# Mutating a minibinder against UreE

The target is the urease accessory protein UreE from Betaproteobacteria, or possibly one domain of it. The site is a patch of strands and neighbouring loops that mixes nonpolar side chains with polar and acidic ones.

Target sequence: MQIATHLAPRHTEATEAVELSFDQREKSRLRATLLNGEAFGIQLRIGTMLSHGDKLALPDGRIVGVIAAQESLHEVRAASATALAKIAYHVGNRHVPLQIESDYLLMLPDHVLKAMVEGLGGTVSAVTRGFQPESGAYGHSHVHHSHDDEGHGGRIHDGLQPRTQDR

Starting design, a 79-residue minibinder: SDEAELEVQIQPGETREVQVADRRVRVRLYYLGQDEDGREEYYLVIQLPSGRARIVPVEVDPENFRVRARVSRSFLRRR

Co-folded model of the target and the binder:
Amino acid sequence: MQIATHLAPRHTEATEAVELSFDQREKSRLRATLLNGEAFGIQLRIGTMLSHGDKLALPDGRIVGVIAAQESLHEVRAASATALAKIAYHVGNRHVPLQIESDYLLMLPDHVLKAMVEGLGGTVSAVTRGFQPESGAYGHSHVHHSHDDEGHGGRIHDGLQPRTQDR
Amino acid sequence: SDEAELEVQIQPGETREVQVADRRVRVRLYYLGQDEDGREEYYLVIQLPSGRARIVPVEVDPENFRVRARVSRSFLRRR
């Protein structure tokens, strides 16, 4: 099984793809399935989060493009941009992942947040979309170097084989 | 140039089979929200029979979901 251990530059052309939900993209370590049906491993530094458009490098030289899976979300709309901004401020105060667009917000479904948003004058509806929340506070890595050494347990037989340039 | 064009009518989440430059491919449309200018962002995933895939940003007519994309001929020739 191929195991991706680092990102390639985002502009690198991919020839493979993987769909990952937001929960999956938050994990540094998981087993996933390429769109071609091939199982592979993801084993990044702890605290690394994947976004739509990120590229993973496989040991065999293939580049895997990450696609945000379509998933159930709450869409928030409001009567004005100022009203929407106030809602985003209050949701952000709760450290909840939030996608911010010009005239709507997306968040994971949550009954308590829905009630708060409606109390602030927002309208909440269910939608199915790829979730791409703001990366602000999450853009700062929490990864400690010592935890990368422990990830070697997910490095199986493939991690021990030298890469061949003739392939 | 070294690119081939494709055009397909496809809704977000749908998969279609299309012929591009002598190659049969599967395509699926993804919607990802709005960009900084309020334009809708869409990606097309183009998959060869082998399962290899290319992800391309596309322009979509939102009235009829007519999607046009360019894809490299070198990718289309892969197994």

At the start, strands 3, 4 and 5 of the binder make most of the contact. Binder Y30 and I55 rest against target I67, binder L32 and Y43 meet target H52, and binder R52 and R54 form salt bridges with target E16 and E13, respectively.

All structures and mutation effects here come from computation, not experiment. Each mutant is made from the best design so far and compared with it.

## Y31Q and L32N

What do Y31Q and L32N, in strand 3, do to predicted affinity for the target? They raise it, and both are kept.

Binder Q31 lies against target R129 as the tyrosine did, and its backbone now hydrogen-bonds to target Q70 and the backbone of G130. Binder N32 trades leucine's packing against target H52 for hydrogen bonds to H52, Q70 and, through its backbone, Q132. This polar network plausibly explains the gain, though neither mutation can be credited alone.

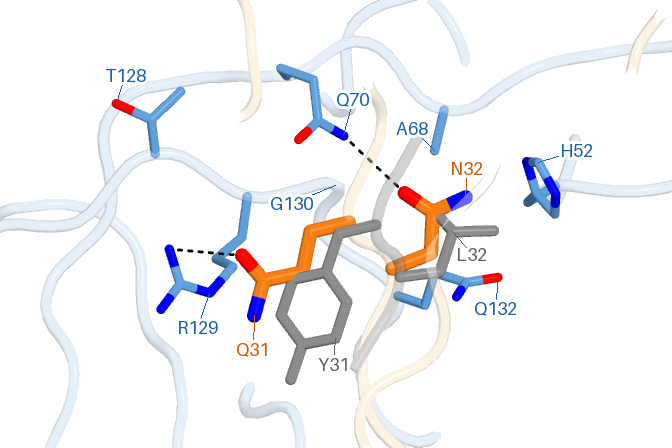
L32N and Y31Q near target H52, Q70, R129 and G130, with old side chains gray, new ones orange and target residues blue. Only one of the repeated predictions is pictured each time, with dashes for its possible hydrogen bonds; the discussion ignores those that don't recur across predictions.

## R28K and Q47L

Do R28K in strand 3 and Q47L in strand 4 hurt predicted binding? No, they help, and both are carried forward.

Binder R28 only grazes target E19, whereas K28 forms a salt bridge with it. Binder L47 gives up glutamine's hydrogen bond to the backbone of target L35 and just brushes that residue. The new charge pair may outweigh this loss.

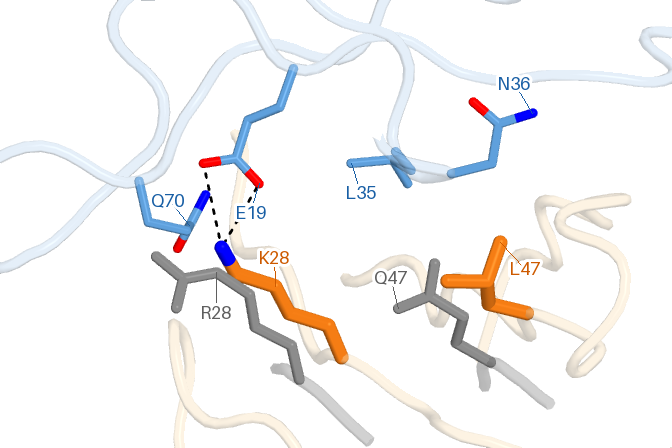
Q47L and R28K with target E19, L35, N36 and Q70.

## L47I, R52M, A53G and R54K

Is modelled binding worse or better with L47I in strand 4 and R52M, A53G and R54K in strand 5? Worse, so the mutant is dropped.

Binder K54 preserves the salt bridge to target E13, and positions 47 and 52 have little contact to lose. Binder G53, however, loses alanine's backbone hydrogen bond with target T15 and its packing against E16, and the binder shifts on the target. Flexible glycine may loosen the strand, although the other mutations could contribute.

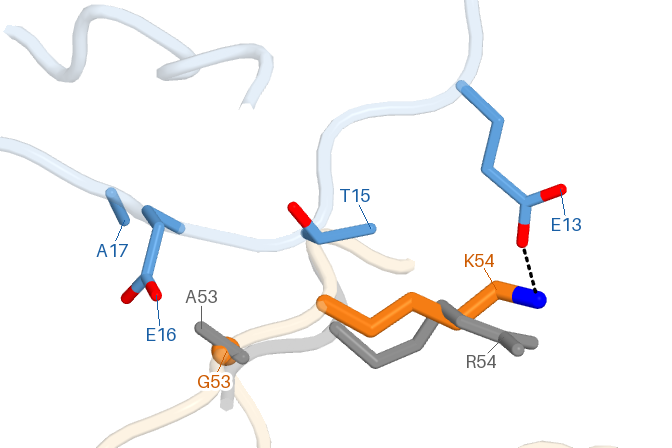
A53G and R54K with target E13, T15, E16 and A17.

## I46V

What does I46V, in strand 4, do to computed affinity? It lowers it, and I46 stays.

Neither residue has a lasting contact with the target, so the contacts do not explain the loss.

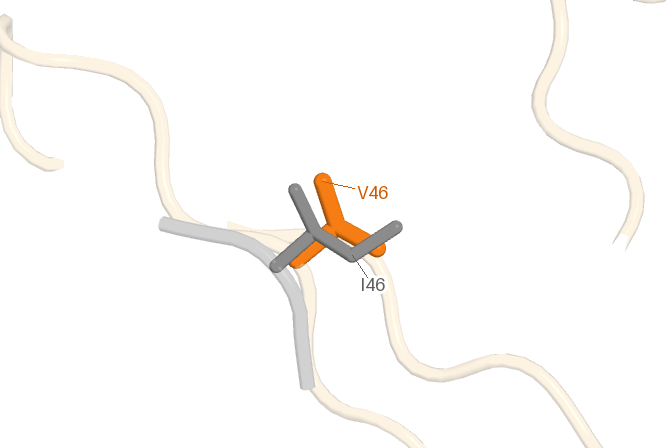
I46V, with no target residue near enough to draw.

## V45I and R52Y

Are V45I in strand 4 and R52Y in strand 5 expected to hurt binding? Yes, they are, and neither is kept.

Binder I45 sits against target I67 just as valine does, and Y52 settles against target T15, which arginine only skims. Elsewhere, binder N32 loses its packing with target H52 but gains a backbone hydrogen bond to Q132. Extra bulk at position 45 may be unwelcome, but the contacts give no clear cause.

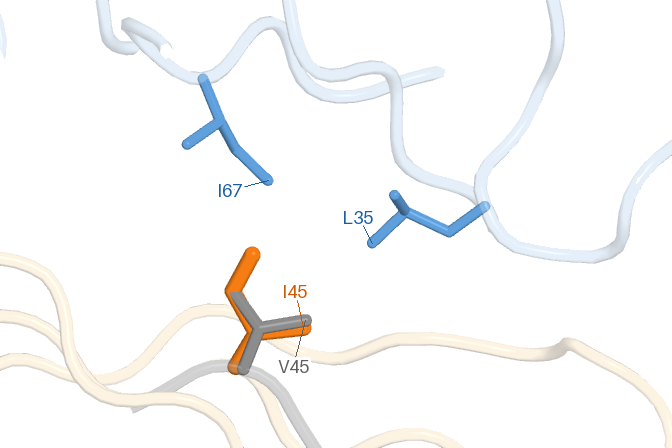
V45I beside target L35 and I67.

## Q34E and G51L

Is predicted binding worse or better with Q34E in strand 3 and G51L in strand 5? Far worse, and both are discarded.

Binder Q34 nestles against target E101 and Y104 and hydrogen-bonds with E101, S102 and D103. Glutamate retains the packing and the bonds to S102, but loses the others and brings a negative charge close to E101 and D103. Repulsion is a likely cause, though binder L51, now against target N36, may share the blame.

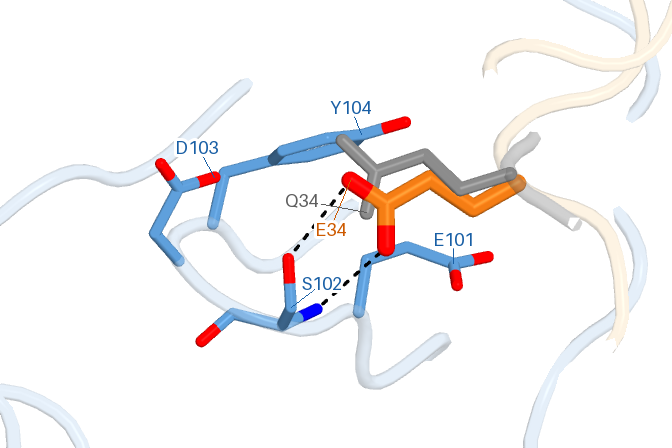
Q34E with target E101, S102, D103 and Y104.

## V45E

What does V45E, in strand 4, do to predicted affinity? It lowers it sharply, and the mutant is set aside.

Binder V45 contacts target I67, while E45 leans on target L35 instead. Binder Y43 also loses its packing with target H52, A53 its backbone bond with target T15, and R54 its salt bridge with target E13. A carboxylate is costly to bury among nonpolar side chains, which probably unsettles the wider interface.

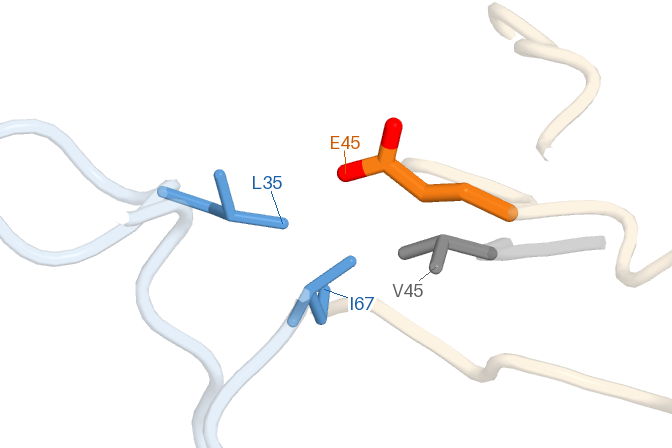
V45E beside target L35 and I67.

## L29V, Q34M, V45A and R54F

Do L29V, Q34M, V45A and R54F, spread over strands 3 to 5, hurt modelled binding? Yes, they do, so the best design so far stands.

Binder M34 still fits against target E101 and Y104 but lacks glutamine's hydrogen bonds to S102 and D103. Binder F54 loses the salt bridge to target E13, A45 draws back from target I67, and position 29 remains marginal. The missing polar contacts may matter, but this mutant cannot separate the effects.

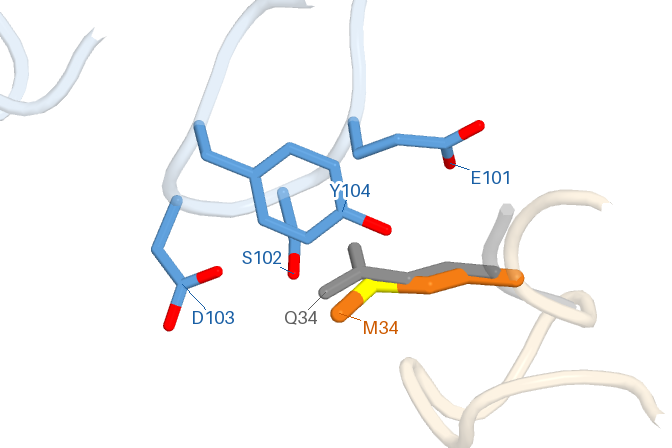
Q34M with target E101, S102, D103 and Y104.

## E40S and R54Q

Is computed binding worse or better with E40S in strand 4 and R54Q in strand 5? Much worse, and neither is retained.

Binder E40 lies against target Y104 and hydrogen-bonds to it, while the shorter serine does neither. Binder Q54 replaces the salt bridge to target E13 with a hydrogen bond. The binder repositions, and its R52 gains a salt bridge with target E16. Losing the hold on Y104 is a plausible cause, though it is not tested alone.

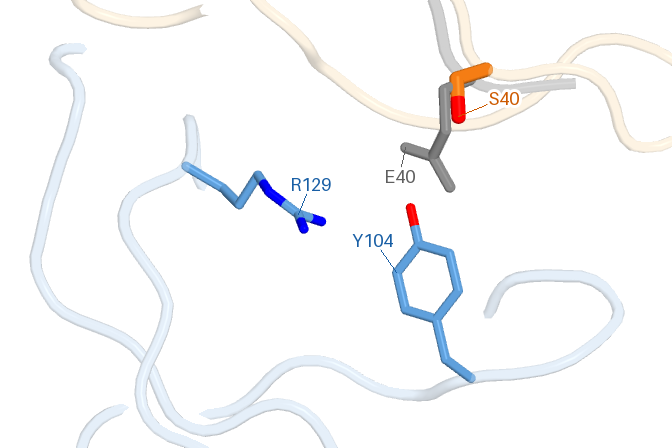
E40S with target Y104 and R129.

## L29A, Q31G, N32L and Q34R

What do L29A, Q31G, N32L and Q34R, all in strand 3, do to expected affinity? They lower it greatly, and the mutant is dropped.

Binder G31 keeps its backbone hydrogen bonds but loses glutamine's contacts with target R129. Binder R34 gains a salt bridge with target D103, yet forfeits the hydrogen bonds to that loop and approaches the positive target R77. Binder L32 still meets target H52, and A29 changes little. The losses at positions 31 and 34 seem the likeliest causes.

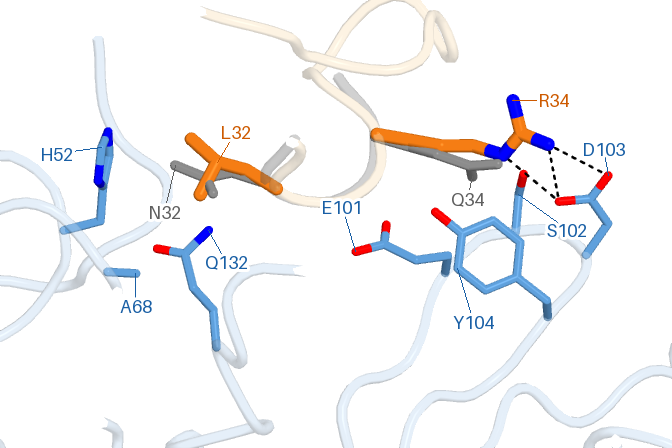
N32L and Q34R with target H52, E101, D103, Y104 and Q132.

## R54L

Does R54L, in strand 5, hurt predicted binding? No, it is essentially unchanged, and R54 stays.

Leucine loses the salt bridge to target E13 and makes no stable contact in its place. That bridge therefore appears dispensable, which suggests that the earlier mutants involving binder position 54 suffer mainly from their other mutations.

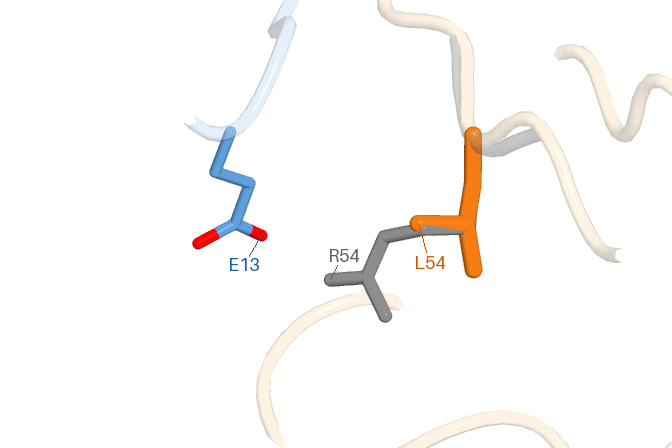
R54L with target E13.

## V45A

Is modelled binding worse or better with V45A alone, in strand 4? Better, and A45 is carried forward.

Binder V45 presses against target I67, while alanine only brushes L35 and I67, so added contact does not explain the gain. A small side chain may let the surrounding strands sit more comfortably. That would fit the setbacks with isoleucine and glutamate, and suggests that the earlier mutant containing V45A is held back by its other changes.

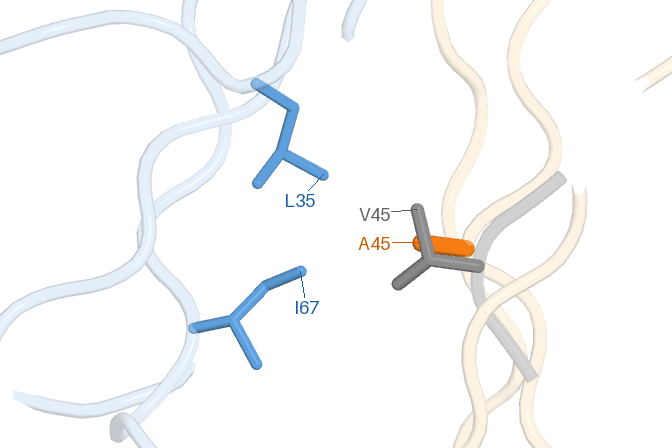
V45A beside target L35 and I67.

## D22G, N32L, E41R and P57A

What do D22G in a loop and N32L, E41R and P57A in strands 3 to 5 do to predicted affinity? They raise it, and all are kept.

Binder L32 exchanges asparagine's hydrogen bond to target H52 for packing against H52, A68, G130, F131 and Q132. Binder L47 also settles against target L35, while the other mutated positions have no lasting target contact. Burying leucine may drive the gain, but it is not isolated. Leucine also appears in the starting design and in a losing mutant, so any benefit probably depends on neighbours such as binder Q31.

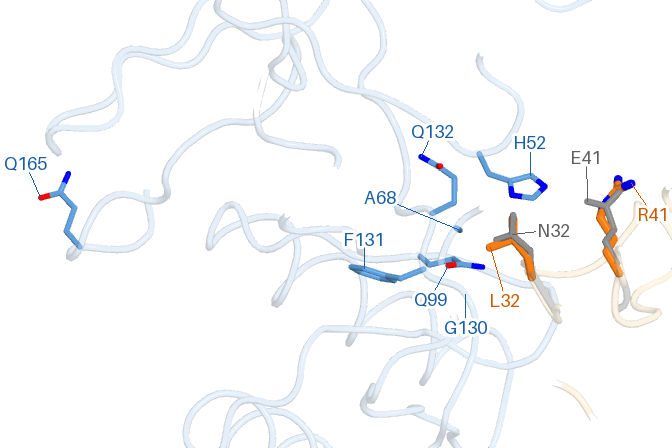
N32L and E41R with target H52, A68, G130, F131 and Q132.

## V18A and R79Q

Do V18A in strand 2 and R79Q at the C-terminus hurt computed binding? No, it stays about the same, and neither is adopted.

Neither position engages the target before or after. Binder L47 and R54 lose packing against target L35 and E13, respectively, at no evident cost.

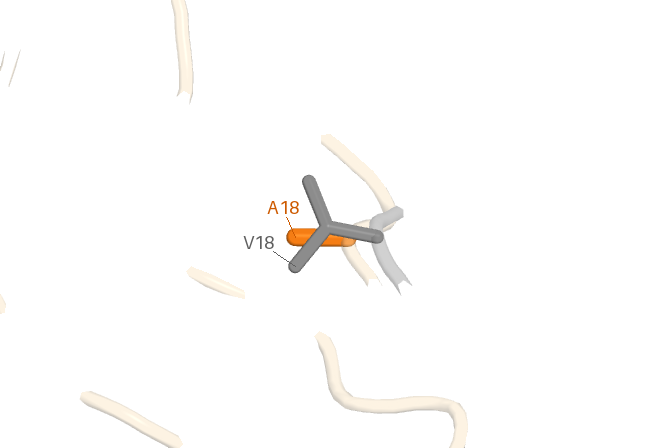
V18A, with no target residue near enough to draw.

## V18A, V20A, I46V and E63R

Is predicted binding worse or better with V18A and V20A in strand 2, I46V in strand 4 and E63R in a loop? Neither, and the best design so far stands.

None of the old or new residues holds a contact with the target. The contacts do not reveal why I46V is tolerated here but unfavorable alone in an earlier design.

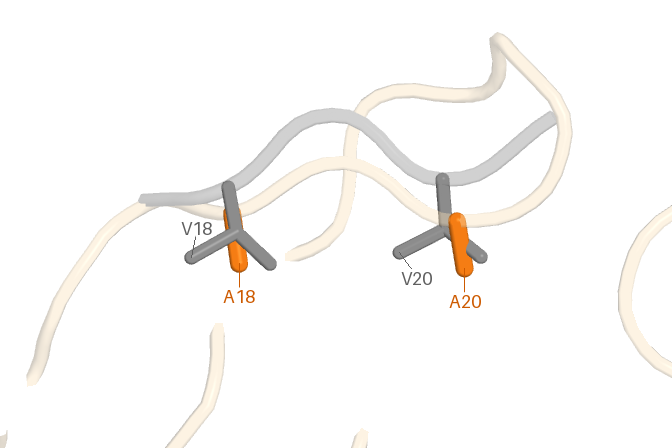
V18A and V20A, with no target residue close enough to show.

## E3Y and Q19R

What do E3Y in strand 1 and Q19R in strand 2 do to modelled affinity? They leave it essentially unchanged and are not kept.

Neither position makes persistent contact with the target in either form, which probably explains why the changes in charge matter so little.

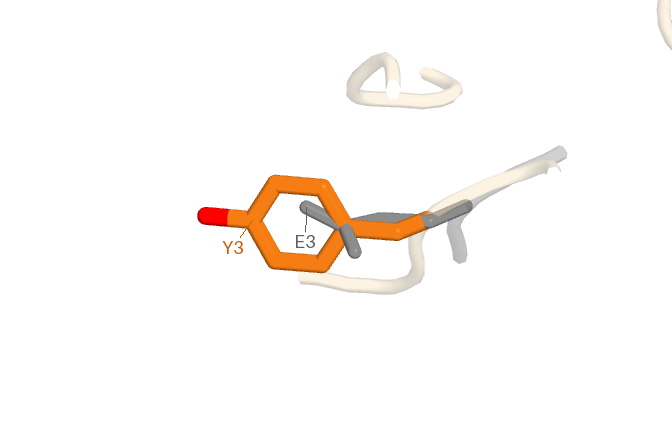
E3Y, with no target residue near enough to draw.

## The resulting design

The best design overall carries D22G, R28K, Y31Q, E41R, V45A, Q47L and P57A, with position 32 back at its original leucine. Its predicted binding is far better than that of the start, and its interface is modelled with confidence.

Final sequence: SDEAELEVQIQPGETREVQVAGRRVRVKLYQLGQDEDGRERYYLAILLPSGRARIVAVEVDPENFRVRARVSRSFLRRR

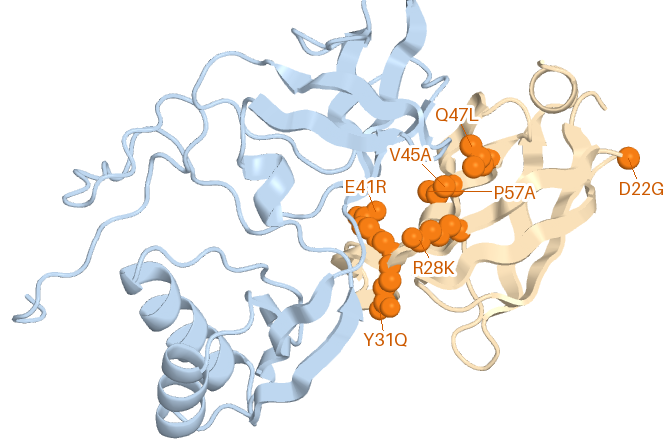
The whole final complex, with the target pale blue, the binder pale orange and side chains that differ from the start as orange spheres.

## What UreE wants from a binder

The predictions favor a closely fitted strand 3. Binder K28 and Y30 pair with target E19, Q31 lies against target R129 while its backbone bonds to Q70 and G130, and L32 tucks among target H52, A68 and F131. The target loop from E101 to Y104 appears to suit a neutral, hydrogen-bonding glutamine at binder position 34, supported by a glutamate at 40 that reaches Y104.

Near target L35 and I67, the predictions favor a small alanine at binder position 45, with Y30, L47 and I55 supplying the packing. Binder A53 holds a backbone pairing with target T15, whereas the salt bridge from position 54 seems optional.

The clearest thing to avoid is a negative charge at binder position 45. Mutants with several changes also argue, less directly, against either charge at 34, a short side chain at 40, and glycine at 31 or 53.